# Reading a minibinder interface, edit by edit

Our target is the translationally-controlled tumor protein homolog from Drosophila pseudoobscura pseudoobscura.

Here is the target sequence: MKIFKDIITGDEMFADTYKIKLVDDVVYEVYGKLISREGSEIKLEGANASAEEADEGTDTNVESGVDVVLNHRLVECFAFGDKKSYTLYLKDYMKKVLAKLAEKSPDQVDVFKTNMNKAMKDILGRFKELQFFTGESMDCDGMVALVEYREIDGQSIPVLMFFKHGLEEEKC

And here is our starting minibinder: GLENLTIKEFQGHYRFANKYLRHNPEASEKLQRYKIYFKRLIKRPKDMKIRKKLAKLIIELMAIYEAQ

The two are predicted to dock like this:
Amino acid sequence: MKIFKDIITGDEMFADTYKIKLVDDVVYEVYGKLISREGSEIKLEGANASAEEADEGTDTNVESGVDVVLNHRLVECFAFGDKKSYTLYLKDYMKKVLAKLAEKSPDQVDVFKTNMNKAMKDILGRFKELQFFTGESMDCDGMVALVEYREIDGQSIPVLMFFKHGLEEEKC
Amino acid sequence: GLENLTIKEFQGHYRFANKYLRHNPEASEKLQRYKIYFKRLIKRPKDMKIRKKLAKLIIELMAIYEAQ
């Protein structure tokens, strides 16, 4: 099993256990599904007495959502109120990824620049239809994954998009 | 007050505090608590106990930021 981790934050973003398509050598499209299951509760270790007093119980309950989001503890990001704010994020993010790519795999720089510019235009054209997710760390300086619902064979399928060159593969 | 912020605004406060305080040891535990409470807020958006905890953390983190 391969785990794909954000090269900036180290967050686990997804695994090779889903149907995955690589688009233009820059975007992994991960085909998810909506699920419901018994969830886990993260408890605070006794560092905040007032918080612990106010929230002593566990809220272990059914969790619902996109399987990829639940499996990898992705967190919805609400930072992008308009295309301009997302464009600024993505340009800065591409700059960080490019710096690492130029050092490690310089032969991929031209493909990355060309095909990521195309991907950015396509993404901005559908901006209103997208949801945004960070990894578990909630660090928007790293990768912000995209979710788009597509109709496939009469069903609404959540398709998650991750940027290939912002990922590091780890074999487990 | 701050307990009545939107989820977007609570997340924005985390982003700001994390960006400028992530290397500050006084902020480290508070940033971790904020992250945990924010994940709970997503599940229970109208829970005032969680909102009050986040509001208190905003005040504490801003005080650390202004002191550095």

Every structure and binding outcome we discuss is computed, and none is measured.

## Trial 1

Introduced into this binder, K35R and I36H are predicted to be neutral for binding. Both sit on helix 2. The model cannot place the binder reliably before or after, so we have no contacts to compare. The starting design remains the current lead.

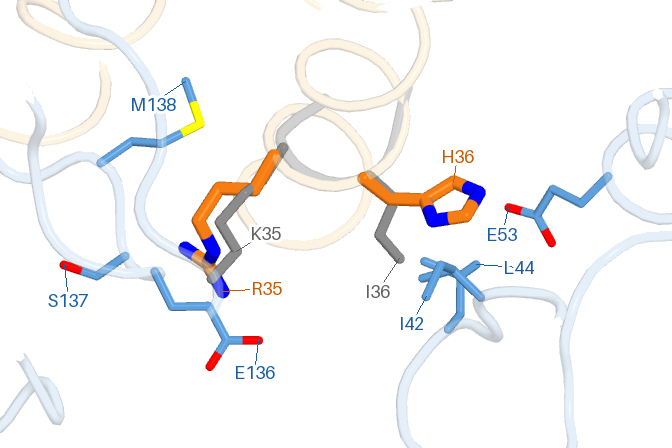
Binder edits K35R and I36H, with old side chains gray, new ones orange, and target residues including I42, L44, S137 and M138 blue. Dashes in these pictures mark polar contacts in a single prediction; the discussion ignores those that don't recur across predictions.

## Trial 2

For K8F with N18R, both on helix 1, the model reports impaired binding. Again, neither version settles convincingly on the target, so contacts cannot tell us why. We keep neither edit.

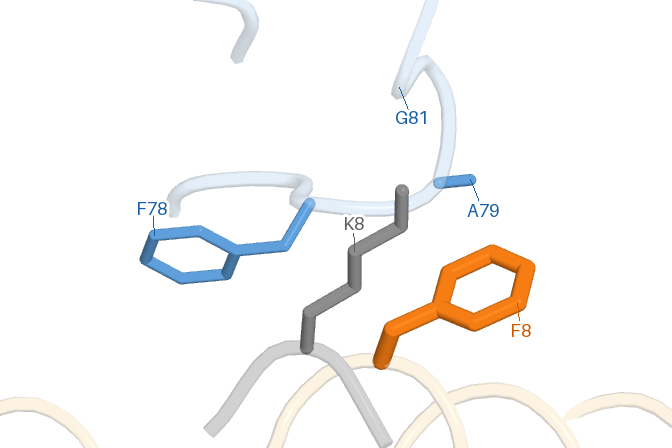
Binder edit K8F with target F78, A79 and G81.

## Trial 3

Once R22K is in place, the binder is predicted to bind more tightly. We now have a pose to read, in which this loop lysine just grazes the target's D139 and D141. A positive charge suits those aspartates, but arginine is positive too, so such light contact does not explain the preference. This becomes the current lead.

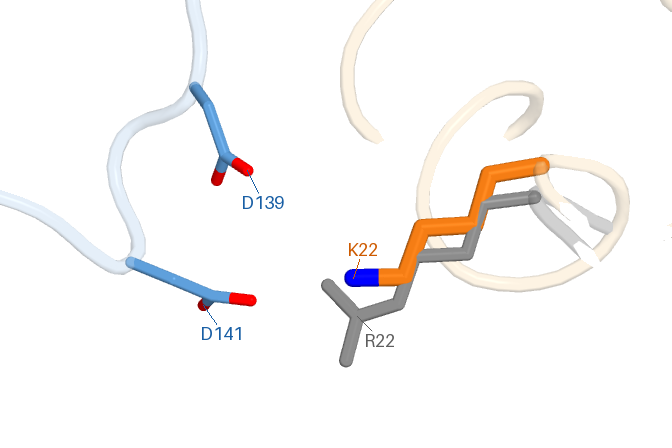
Binder edit R22K with target D139 and D141.

## Trial 4

All told, the variant with Y14S and K53A is predicted to bind far more weakly. In the current lead, Y14 on helix 1 rests against target M138. K53, on helix 3, lies against target E52 and E56, hydrogen bonding to the backbone of the first and forming a salt bridge with the second.

With both side chains cut short, the pose becomes uncertain. Losing the ring, the charge or both could be responsible, and we leave the pair behind.

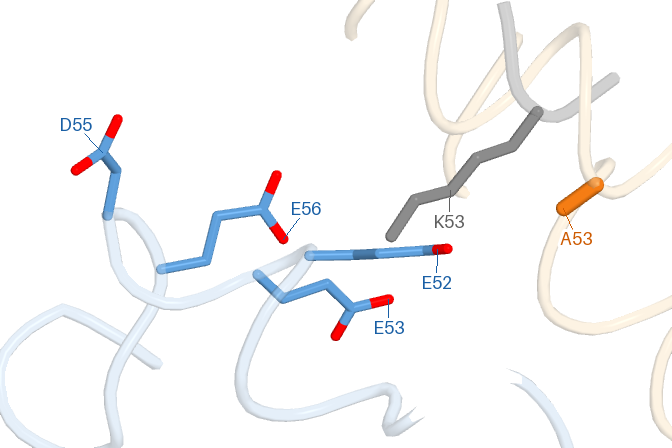
Binder edit K53A with target E52, E53, D55 and E56.

## Trial 5

Introduced together, Y14F and Q32K are a predicted improvement. Phenylalanine keeps the ring against target M138 and sheds only the hydroxyl, which may suit a greasy methionine. Binder position 32, on helix 2, makes no lasting contact either way. That points toward Y14F, but we cannot separate the edits. Both join the current lead.

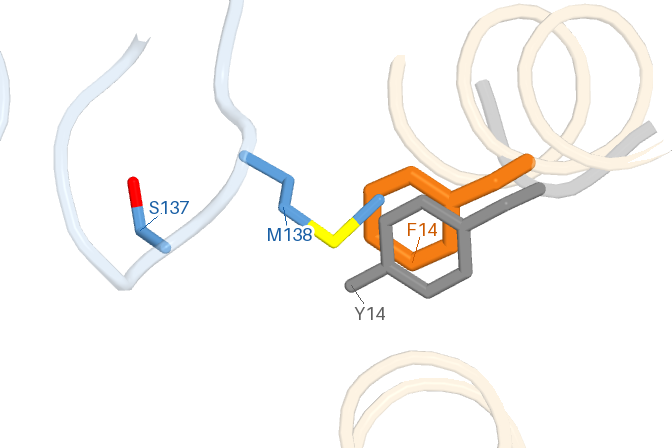
Binder edit Y14F with target S137 and M138.

## Trial 6

For N18F with K53E, the model returns impaired binding. Binder position 18 trades a faint contact with target D139 for packing against S137. Binder K53 has no stable partner in this lead, and its replacement only brushes target A47 and N48.

The whole binder also moves. Its R33 and Y37 reach target E45, but K8, Q11 and K22 lose their contacts with target F78, C77 and D139, respectively. Perhaps the added negative charge sits poorly near an acidic surface, or perhaps the new ring displaces the binder. We keep neither.

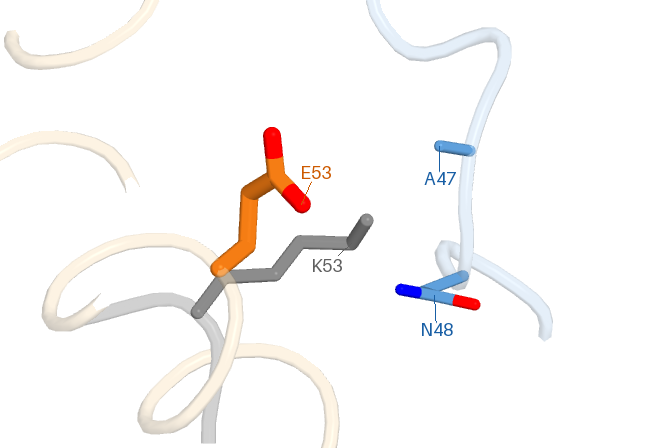
Binder edit K53E with target A47 and N48.

## Trial 7

With K35R alone, the binder is expected to hold the target more tightly. Lysine and arginine both lie against target S137 and M138, so the contacts offer no clear reason, although arginine's broad, flat tip might fit better. Notice that this edit also appears in the neutral first trial, with a partner and in a different background. Here it enters the current lead.

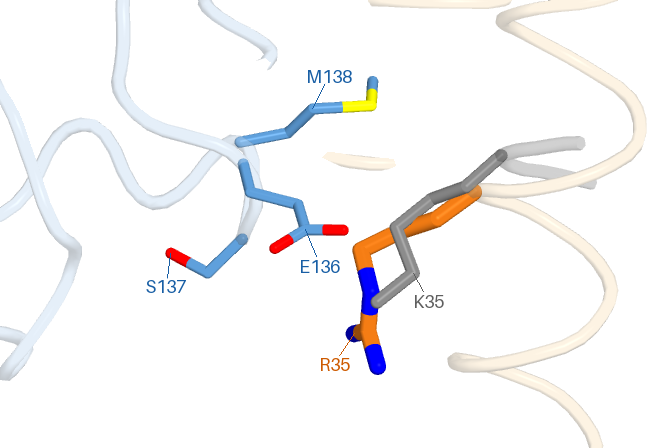
Binder edit K35R with target E136, S137 and M138.

## Trial 8

Taken together, K22R and R33N give far weaker predicted binding. By now, binder K22 forms salt bridges with target D139 and D141, while R33 on helix 2 only skims target E45. After the edits, no dependable pose remains. That agrees with the earlier preference for lysine at 22, though R33N may contribute. The current lead stands.

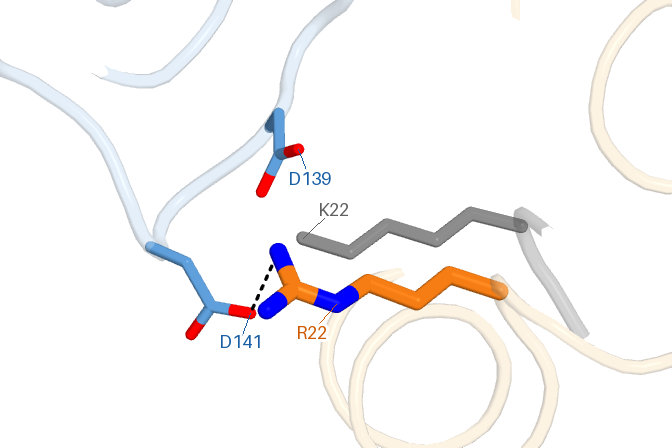
Binder edit K22R with target D139 and D141.

## Trial 9

In this binder, K8S with R44N is a neutral change for predicted binding. Binder K8 leans on target F78, whereas serine hydrogen bonds to that residue's backbone. Position 44, in a binder loop, loses a marginal contact with target T58. Binder R40 and K43 gain salt bridges with target D55 and E41, respectively, yet there is no net benefit, so we keep the current lead.

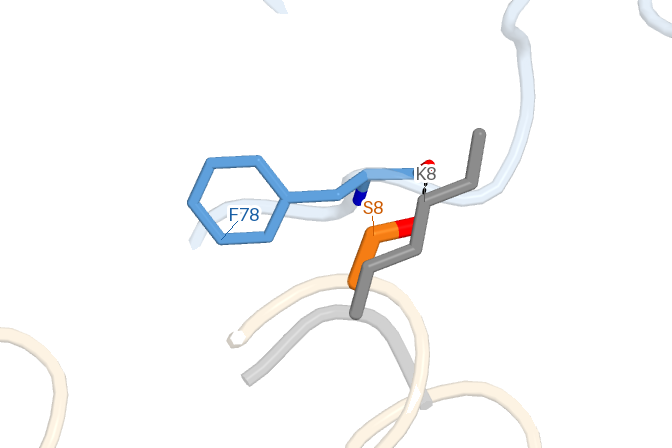
Binder edit K8S with target F78.

## Trial 10

The model's output for K8A with R15F is greatly improved binding. Alanine gives up most of the contact between binder position 8 and target F78. Further along helix 1, R15 meets target A79 and C140, and phenylalanine keeps those while also reaching C77, T134 and M138. This patch is largely nonpolar, so it plausibly welcomes a ring more than a charge.

Binder Q11 also gains packing against target M138, and binder K19 a salt bridge with target D141. We carry both edits forward.

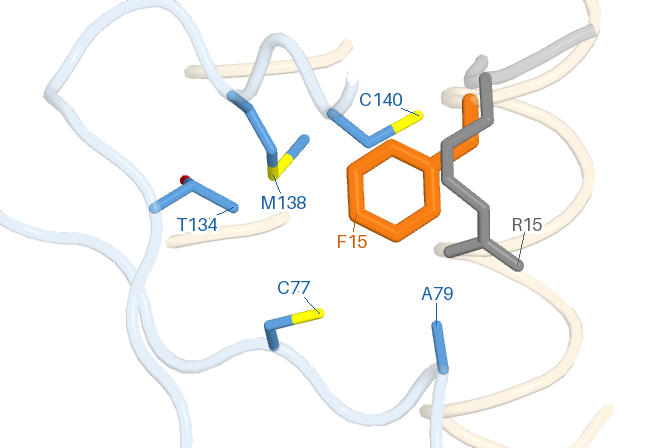
Binder edit R15F with target C77, A79, T134, M138 and C140.

## Trial 11

Once we make I42L, the binder is predicted to bind about as before. Either side chain reaches from helix 2 to target F78, which suggests that this hydrophobic contact tolerates a change in branching. Elsewhere, the binder gains contacts with target E52, D55 and E56 and loses some with M138. We stay with isoleucine.

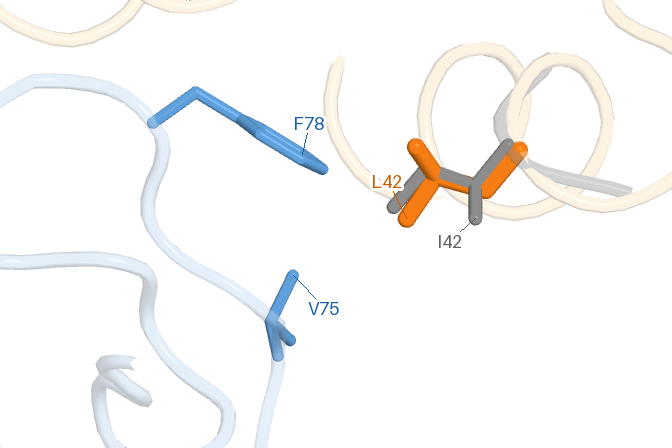
Binder edit I42L with target V75 and F78.

## Trial 12

All told, the F15R variant binds far more weakly in the model. Arginine retains target A79 and C140 but lets go of C77, T134 and M138, and the salt bridge from binder K19 to target D141 disappears. Because binder A8 stays put, this reversal isolates position 15: the phenylalanine itself matters greatly. The current lead keeps it.

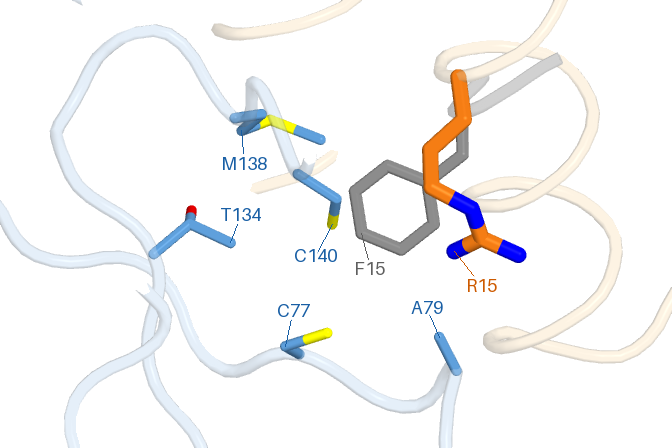
Binder edit F15R with target C77, A79, T134, M138 and C140.

## Trial 13

Introduced on helix 2, F38I is a slight setback for predicted binding. The ring spans target V75, F78 and M138, while the smaller isoleucine reaches only M138. The binder shifts, losing contacts from Q11, K19 and I36, while its R44 finds target D55 and D59, which may soften the loss. We retain F38.

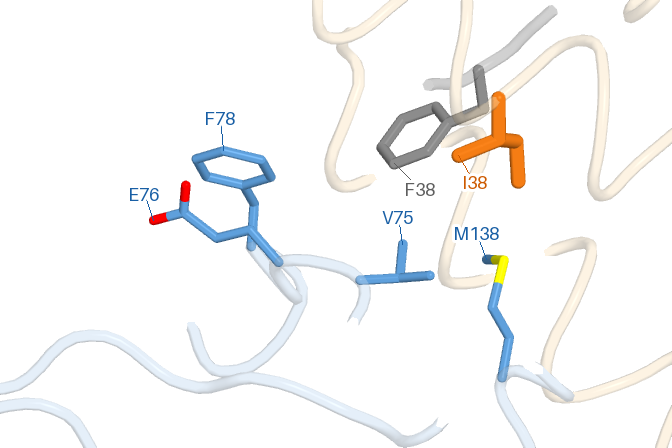
Binder edit F38I with target V75, E76, F78 and M138.

## Trial 14

For K53N, the model shows essentially unaltered binding. In the current lead, binder K53 forms a salt bridge with the target's E53. Asparagine instead hydrogen bonds to that glutamate's backbone and sits against it and target E52. The positive charge therefore seems dispensable, perhaps because other polar contacts compensate. The current lead is unchanged.

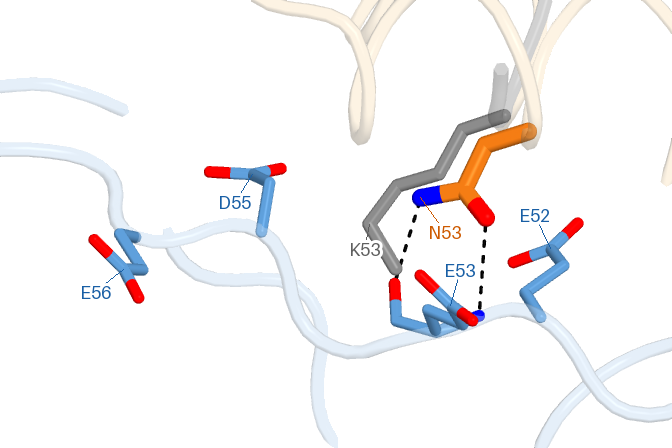
Binder edit K53N with target E52, E53, D55 and E56.

## Trial 15

With K49Y in place, the binder is expected to bind much as before. This helix 3 lysine has no consistent partner, whereas tyrosine lies against target G46 and E53 and hydrogen bonds to the G46 backbone. Once again, extra contacts need not mean a better prediction, and we keep K49.

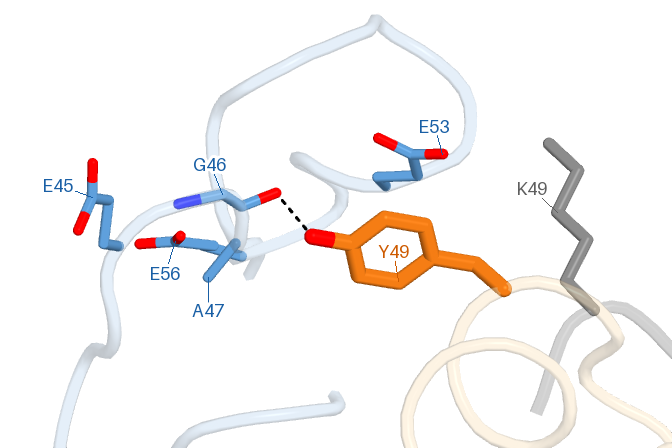
Binder edit K49Y with target E45, G46, A47, E53 and E56.

## What this target wants

Our best design is the one from trial 10, carrying K8A, Y14F, R15F, R22K, Q32K and K35R. It ranks far above the start in predicted binding, and its interface is modelled with confidence.

Here is its sequence: GLENLTIAEFQGHFFFANKYLKHNPEASEKLKRYRIYFKRLIKRPKDMKIRKKLAKLIIELMAIYEAQ

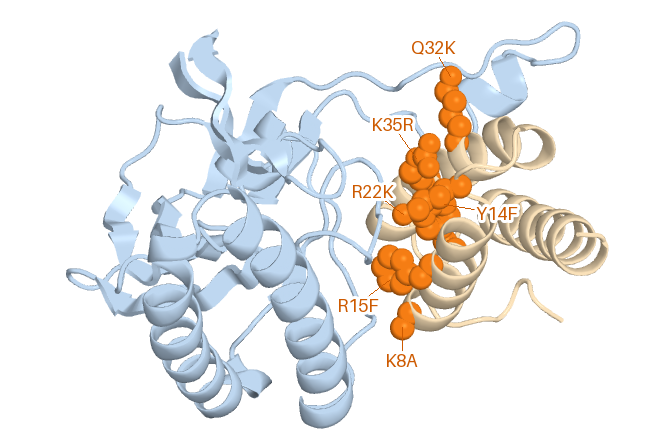
The whole final complex, with the target pale blue, the binder pale orange, and side chains that differ from the start as orange spheres.

The predictions favor aromatic side chains against the nonpolar parts of the target's loops around F78 and M138. Binder F15 has the clearest support, F38 does slightly better than isoleucine, and a ring at 14 looks useful, though we see it changed only in paired edits. Binder I7 and I42 cover target F78, with leucine also acceptable at 42. Binder Q11 hydrogen bonds to the backbone of target E76 and F78, while binder R33, I36 and Y37 gather around target L44.

Around that core, the predictions favor positive side chains facing the target's acidic residues. Binder K19 pairs with target D141, K22 with D139 and D141, and R40 and K43 with E41. The particular residue matters too, with lysine preferred at binder position 22 and arginine at 35, where it lies against target S137 and M138.

The predictions argue against arginine at 15 or 22, against shortening 14 and 53 together, and against combining N18F with K53E. New contacts from helix 3 bring no clear gain in these trials, so the priority is to preserve the aromatic core and the charges beside it.